Q: The target is glia maturation factor, with this sequence: MGFHHNISPEELKMELPERQPRFVVYSYKYVHDDGRVSYPLCFIFSSPVGCKPEQQMMYAGSKNRLVQTAELTKVFEIRTTDDLTEAWLQEKLSFFR

The starting antibody Fv, numbered sequentially along each chain, is: VH: EVQLQQSGAELVKAGASVKLSCPASGLSSTYDFAHWVKQRPEQGLEWIGRIYPKDGDTKFDPKFQGKATITADTSSNTAYLQLSSLTSEDTAVYYCARLGTNGNIYWGQGTTLTVSS VL: DIQMTQSSSSFSVSLGDRVTITCKATEDINDQLAWYQQKPGSAPRLLISGADRLRTGVPSRFSGSGSGKDYTLSITSLQTEDVATYYCQQFEITPYTFGGGTKLEIK

Predicted structure:
Amino acid sequence: MGFHHNISPEELKMELPERQPRFVVYSYKYVHDDGRVSYPLCFIFSSPVGCKPEQQMMYAGSKNRLVQTAELTKVFEIRTTDDLTEAWLQEKLSFFR
Amino acid sequence: EVQLQQSGAELVKAGASVKLSCPASGLSSTYDFAHWVKQRPEQGLEWIGRIYPKDGDTKFDPKFQGKATITADTSSNTAYLQLSSLTSEDTAVYYCARLGTNGNIYWGQGTTLTVSS
Amino acid sequence: DIQMTQSSSSFSVSLGDRVTITCKATEDINDQLAWYQQKPGSAPRLLISGADRLRTGVPSRFSGSGSGKDYTLSITSLQTEDVATYYCQQFEITPYTFGGGTKLEIK
Repeated sequence: MGFHHNISPEELKMELPERQPRFVVYSYKYVHDDGRVSYPLCFIFSSPVGCKPEQQMMYAGSKNRLVQTAELTKVFEIRTTDDLTEAWLQEKLSFFR
Repeated sequence: EVQLQQSGAELVKAGASVKLSCPASGLSSTYDFAHWVKQRPEQGLEWIGRIYPKDGDTKFDPKFQGKATITADTSSNTAYLQLSSLTSEDTAVYYCARLGTNGNIYWGQGTTLTVSS
Repeated sequence: DIQMTQSSSSFSVSLGDRVTITCKATEDINDQLAWYQQKPGSAPRLLISGADRLRTGVPSRFSGSGSGKDYTLSITSLQTEDVATYYCQQFEITPYTFGGGTKLEIK
């Protein structure tokens, strides 16, 4: 599990392995319609389709335990690192409101 | 006050192209996603695609790949839908919808497109 | 792609009825669901986002519930202005597909 801040979603994408699952904690600069800025803490589960099934199953179990234990909110899942973009995250956060 | 004033009705010959516009006010020209939705007469809603105006990122339903192009102009806070190689199947009302950072989705009044042979 | 199914294309209803409209996804959509009301000649109106969040200005007789693949829009004490077609839309993953719609008709 890695914590990330002061980087763009595109920069974060470049740090993720394409064939291994990862849990990411990311402080994203979120700009509201009225110009206000907030820094929601985003929990991103990257589980690319190229991962070994055993790793995905073990990771999914660890994910469920972590979400429950830490009472995580704003939890998002991607199945390819190419999906991790500012557009994706901005849209998810806007709709989640 | 959010306002989306879509361009007026269009009557276009089959085989041609058309570009529909959706100027908006009361919304961020940068962060508020623009979506396009098709509704044929007496039928349901079909999502066409959407654009993130800040960087121009687009996503489309595969059914509209090659048919639809979505662009945005942040200086005028206007989203566009271009439809190519028009057929009778493109006759529909086309809605723009904007997703705001407050979680609201604001809809335009729709533009009626009629494709004639 | 995630397909959204609304099990009934229409309901015959009476004023004051409790009405339940269902929407089923082919995959888990994690509450990323909106409900819309559309009247003839008008654009859709957002009623509910995030499966259960009632939007400002929407009457409290509307509510949303559900999780996973199965979602419900409920209307308590139906009013004349509630006669319309209702659509769900999922926002979990593109394409952001709609259900086929459920039309309420007065008996």

A: All structures and outcomes here come from comparing computer predictions, not from measurements.

Q: What does VH Tyr31→Ile + VH Lys54→His + VL Arg55→Glu do?

A: VH Tyr31 rests against target Val31, VH Lys54 forms a salt bridge with target Glu86, and VL Arg55 grazes target Arg97. Predicted affinity decreases sharply. The variant cannot be placed reliably, so the cause is unclear.

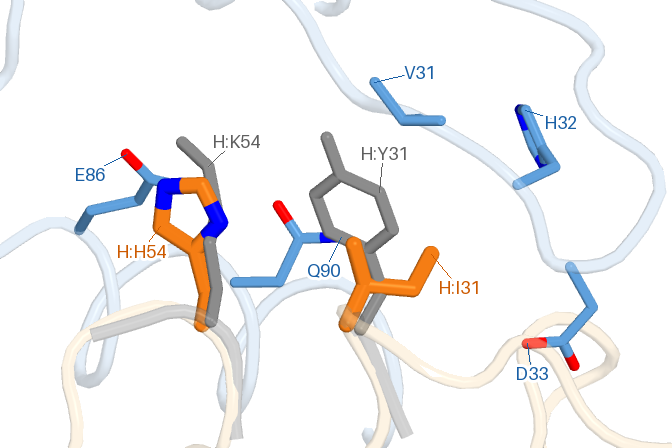
VH Tyr31→Ile and VH Lys54→His overlaid on the starting pose near target Val31 and Glu86, with old side chains gray, new ones orange and target residues blue. The close-ups each come from a single predicted structure, whose polar contacts are dashed; only those that persist from model to model count as bonds in the text.

Q: Next is VH His35→Phe + VH Thr101→Pro + VL Arg53→Tyr.

A: The old residues all form hydrogen bonds with the target: VH His35 with Glu91, VH Thr101 with Tyr30 and Asp33, and VL Arg53 with the Phe95 and Phe96 backbone. This ranks far lower, with no dependable pose. Phenylalanine and proline lack hydrogen-bond donors, which may contribute.

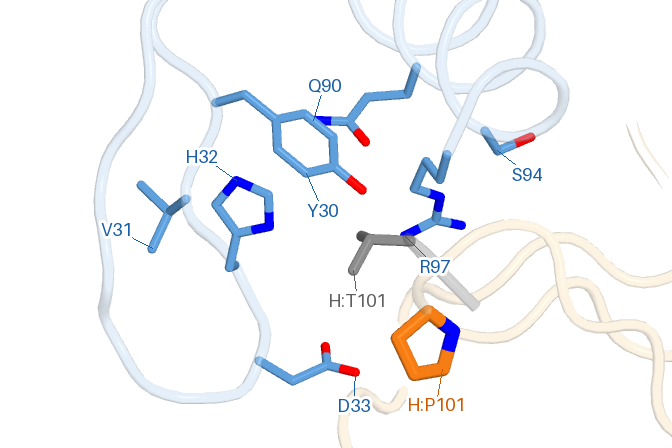
VH Thr101→Pro near target Tyr30, His32 and Asp33.

Q: And VL Gln32→Trp alone?

A: The glutamine lies against target Phe95. Predicted affinity increases, and this becomes the current lead. Tryptophan contacts target Lys74, Phe76, Lys92, Phe95 and Phe96, so its broad ring probably suits this cluster of aromatics and long lysine chains.

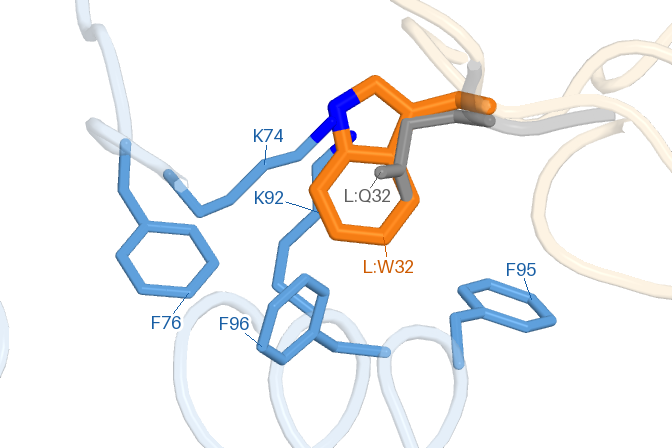
VL Gln32→Trp with target Phe76, Phe95 and Phe96.

Q: What about VH Tyr31→Asn + VH Arg50→His + VL Phe91→Leu?

A: VH Tyr31 touches target Val31, VH Arg50 pairs with target Glu91, and VL Phe91 touches target Phe95 while its backbone bonds to target Lys92. Predicted affinity is much lower. No trustworthy pose emerges, though replacing a salt-bridging arginine is one plausible cost.

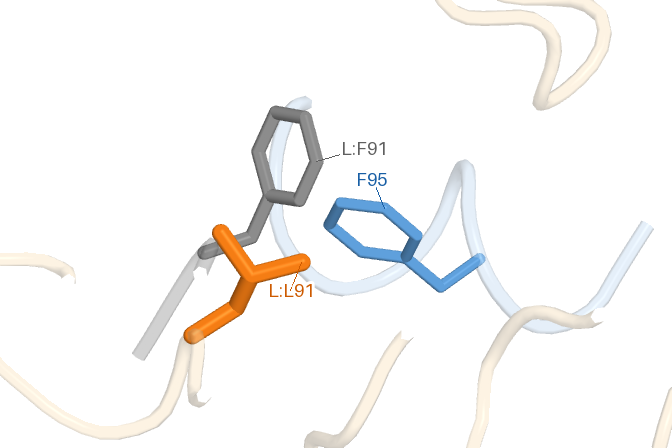
VL Phe91→Leu beside target Phe95.

Q: How does VL Glu92→Asp fare?

A: The glutamate's backbone hydrogen-bonds to target Lys92. Predicted affinity is essentially unchanged. Aspartate keeps that bond and adds a salt bridge to the same lysine, apparently worth little.

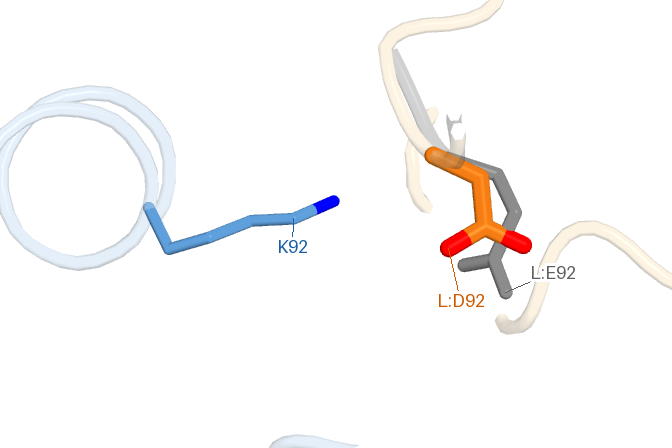
VL Glu92→Asp beside target Lys92.

Q: And VL Phe91→Met?

A: The phenylalanine meets target Phe95 with its ring and target Lys92 with its backbone. The variant ranks about level. Methionine preserves both contacts, suggesting that a ring is optional here.

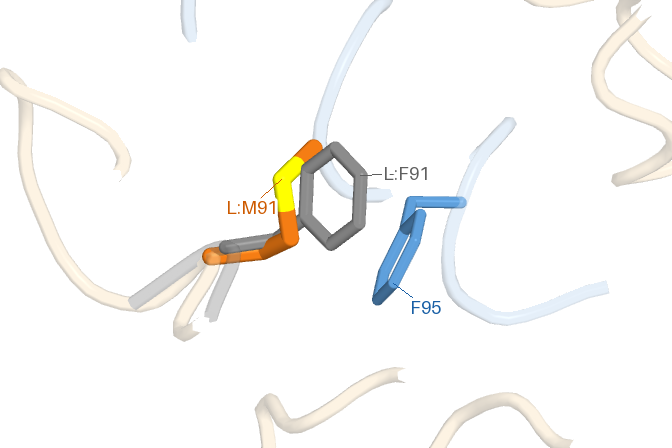
VL Phe91→Met beside target Phe95.

Q: Next is VH Phe33→Met + VH Gly103→Tyr + VL Phe91→Leu.

A: VH Phe33 covers target Ala87, Gln90 and Glu91, VH Gly103 skims target Ser94 and Arg97, and VL Phe91 meets target Lys92 and Phe95. Predicted affinity decreases. Methionine keeps its predecessor's contacts and tyrosine reaches target Ser94 and Phe95, but leucine loses Phe95. VH Thr101 also drops two hydrogen bonds, perhaps because the bulky tyrosine shifts its loop.

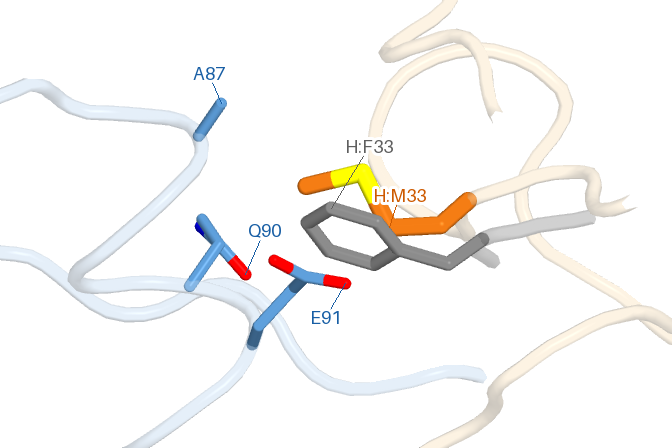
VH Phe33→Met against target Ala87, Gln90 and Glu91.

Q: What follows from VH Asp32→His + VH Tyr52→Lys + VL Trp32→Tyr?

A: VH Asp32 sits near the like-charged target Asp33, VH Tyr52 bonds to target Glu86 and covers Ala87 and Gln90, and VL Trp32 lies against the aromatic cluster. The trial ranks far lower. Its pose is uncertain, but removing one ring and shrinking another could cost considerable packing.

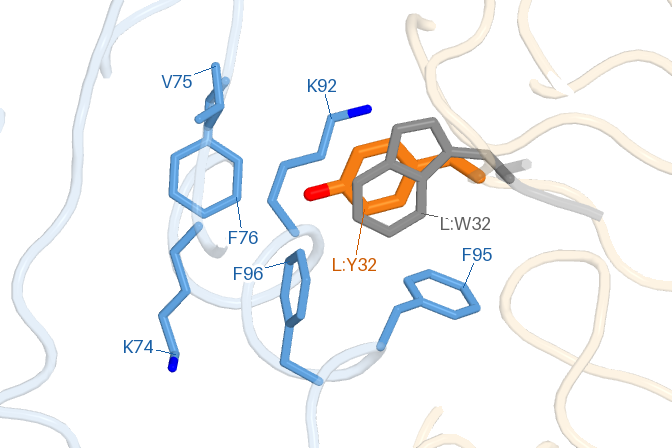
VL Trp32→Tyr near target Phe76, Phe95 and Phe96.

Q: And VH Leu99→His + VH Gly100→His + VH Ile105→Gly?

A: In this CDR-H3 loop, Leu99 presses on target Ser94 and Phe95, Gly100 brushes target Asp33 and Ser94, and Ile105 brushes target Phe95. Predicted affinity decreases steeply. VH His100 bonds to target Asp33, but the other two positions lose contact, and VH His35 releases target Glu91. Lost hydrophobic packing probably outweighs the new bond.

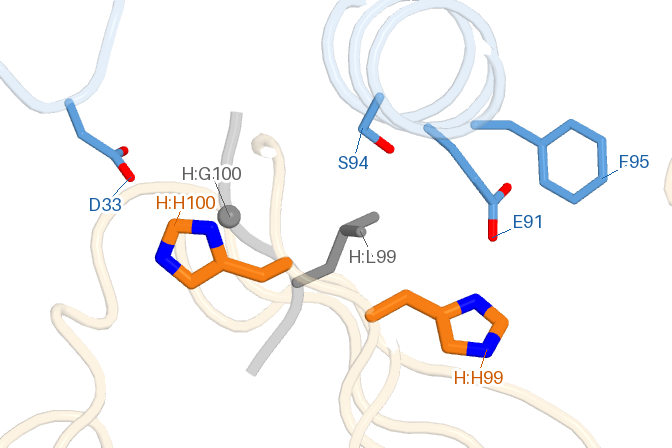
VH Leu99→His and VH Gly100→His near target Asp33, Ser94 and Phe95.

Q: What about VH Ser28→Tyr + VL Asn30→Val + VL Glu92→Asn?

A: VH Ser28 grazes target Asp33, while the backbones of VL Asn30 and VL Glu92 bond to target Lys74 and Lys92, respectively. Predicted affinity holds about steady. Valine touches target Val75, the new asparagine bonds to target Glu77, and tyrosine finds no lasting partner. Contacts lost by VH Thr101 may offset the gains.

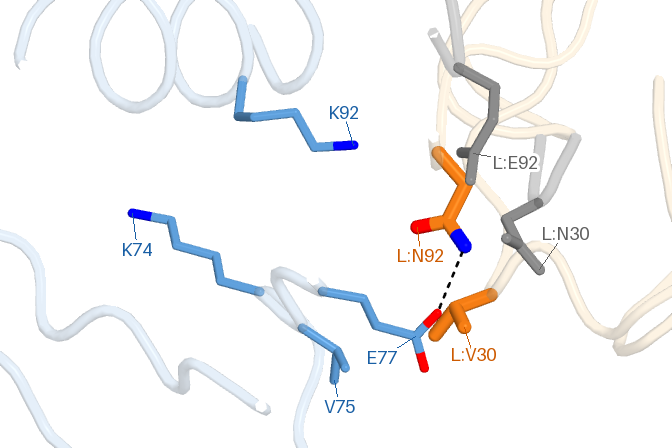
VL Glu92→Asn and VL Asn30→Val near target Val75, Glu77 and Lys92.

Q: How about VL Trp32→Ile?

A: The tryptophan spans target Lys74, Phe76, Lys92, Phe95 and Phe96. Predicted affinity is lower. Isoleucine reaches only target Phe95, as glutamine did, suggesting that this site needs breadth as well as hydrophobicity.

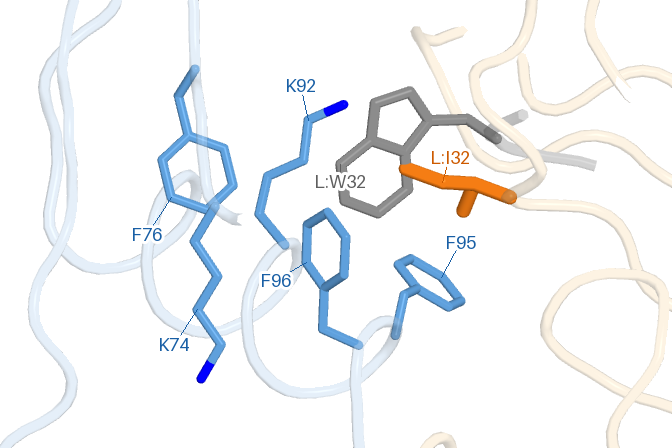
VL Trp32→Ile with target Phe76, Phe95 and Phe96.

Q: Next is VH Tyr52→Phe + VH Thr101→Arg + VL Phe91→Tyr.

A: VH Tyr52 bonds to target Glu86, VH Thr101 engages target Tyr30, His32 and Asp33, and VL Phe91 meets target Lys92 and Phe95. This ranks higher, and all three changes enter the current lead. Arginine forms a salt bridge with target Asp33 and hydrogen bonds to Tyr30, Gln90 and the Val31 backbone. VH Phe52 keeps its packing without the hydrogen bond, and VL Tyr91 keeps both contacts. Arginine's reach and charge may explain the gain, though this trial cannot separate the changes.

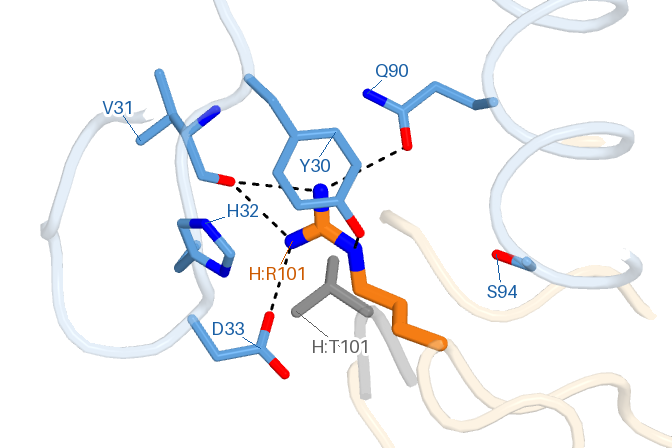
VH Thr101→Arg among target Tyr30, Val31, Asp33 and Gln90.

Q: And VH Gly100→Ala + VL Glu92→Asn + VL Ile93→Leu?

A: VH Gly100 skims target Ser94, VL Glu92 now pairs with target Lys92 but sits near the like-charged Glu77, and VL Ile93 touches target Arg79. Predicted affinity increases, making this the current lead. Asparagine gives up the salt bridge but bonds to target Glu77, leucine contacts both Glu77 and Arg79, and alanine still only skims Ser94. Relieving repulsion may help, but the same asparagine appeared in a level trial, so the credit stays with the combination.

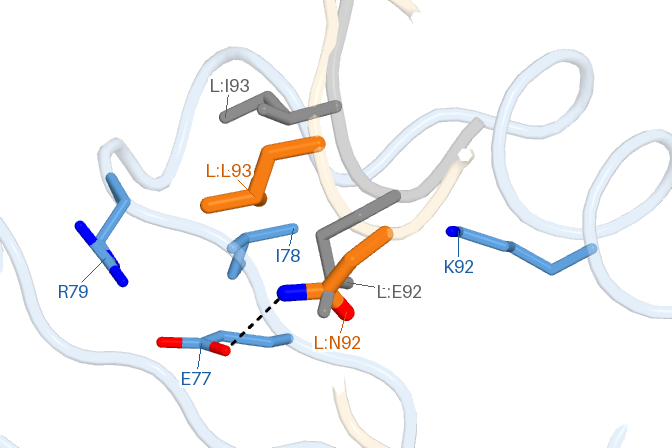
VL Glu92→Asn and VL Ile93→Leu near target Glu77, Arg79 and Lys92.

Q: What does VH Asp55→Val + VH Arg101→Thr + VL Asn30→Trp do?

A: VH Asp55 lies near the like-charged target Glu86, VH Arg101 pairs with target Asp33 amid several hydrogen bonds, and VL Asn30 bonds to target Lys63 and Glu77. Predicted affinity is far lower. Valine removes the repulsion and tryptophan packs widely, though without the bond to target Lys63. Threonine still bonds to target Tyr30 and Asp33 but lacks the salt bridge and the link to Gln90. These losses may matter, but the contacts don't fully explain so large a drop.

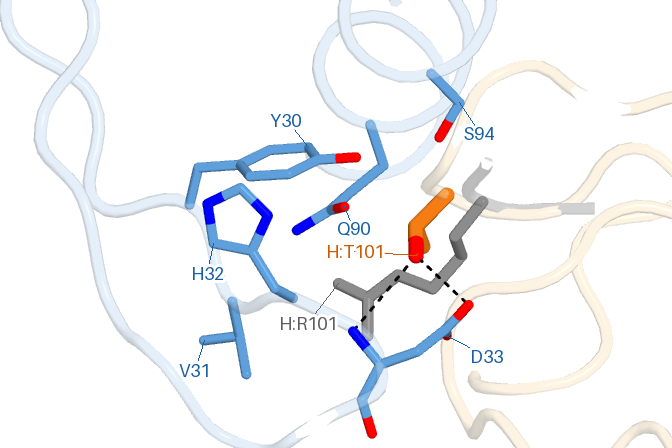
VH Arg101→Thr near target Tyr30, Asp33 and Gln90.

Q: And VH Thr30→Ile?

A: The threonine has no consistent target contact. The ranking hardly moves. Isoleucine finds no partner either, which probably explains the tolerance.

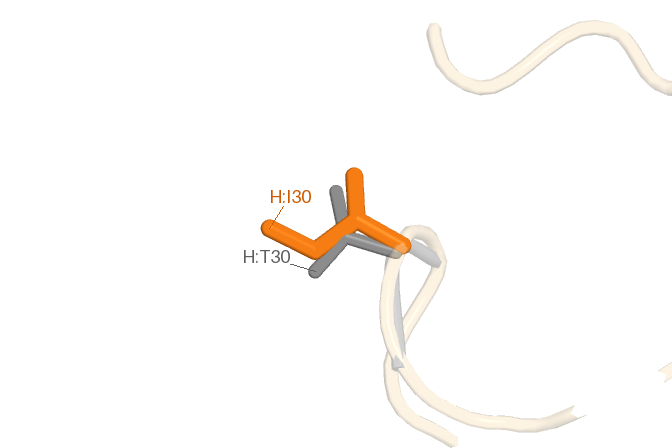
VH Thr30→Ile, with no target residue close enough to draw.

Q: What about VH Thr30→Ile + VH Ala34→Ser + VH Lys54→Asn?

A: Only VH Lys54 engages the target, through its salt bridge with Glu86. Predicted affinity stays much the same. None of the replacements makes lasting contact, so that bridge appears dispensable here.

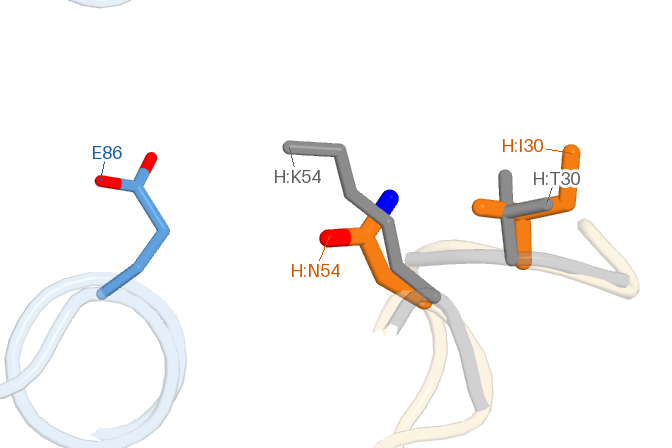
VH Lys54→Asn and VH Thr30→Ile, with target Glu86.

Q: Which design ranks highest overall?

A: The one carrying VH Tyr52→Phe + VH Gly100→Ala + VH Thr101→Arg + VL Gln32→Trp + VL Phe91→Tyr + VL Glu92→Asn + VL Ile93→Leu. Its modelled interface is confident, and its predicted affinity is far higher than at the start.

Its sequence is: VH: EVQLQQSGAELVKAGASVKLSCPASGLSSTYDFAHWVKQRPEQGLEWIGRIFPKDGDTKFDPKFQGKATITADTSSNTAYLQLSSLTSEDTAVYYCARLARNGNIYWGQGTTLTVSS VL: DIQMTQSSSSFSVSLGDRVTITCKATEDINDWLAWYQQKPGSAPRLLISGADRLRTGVPSRFSGSGSGKDYTLSITSLQTEDVATYYCQQYNLTPYTFGGGTKLEIK

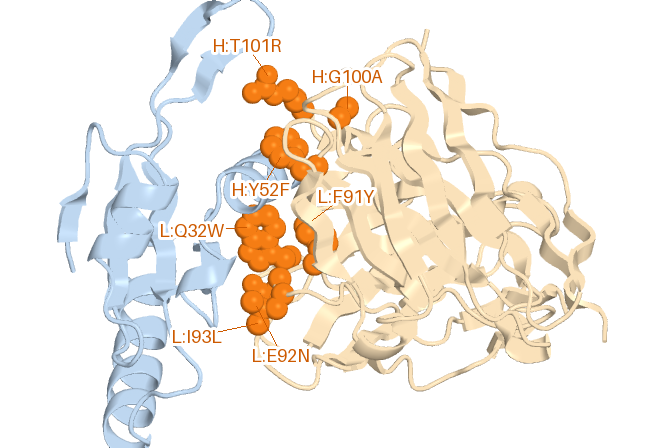
The final complex, target pale blue and binder pale orange, with side chains that differ from the start as orange spheres.

Q: What does this target want from a binder?

A: The predictions most clearly favor tryptophan at VL 32, against target Phe76, Phe95 and Phe96. Target Phe95 also suits leucine at VH 99 and an aromatic or methionine at VL 91. Along the same helical stretch, rings at VH 33 and VH 52 cover target Ala87 and Gln90, while VH His35, VH Arg50 and VL Tyr96 supply polar partners for target Glu91.

On evidence from combined changes, the predictions also favor arginine at VH 101 for target Asp33, and asparagine at VL 92 with leucine at VL 93 for target Glu77 and Arg79. Avoid shrinking VL Trp32, and be wary of stripping hydrophobic residues from CDR-H3 or removing the partners of target Glu91. An extra salt bridge or more contacts need not raise predicted affinity.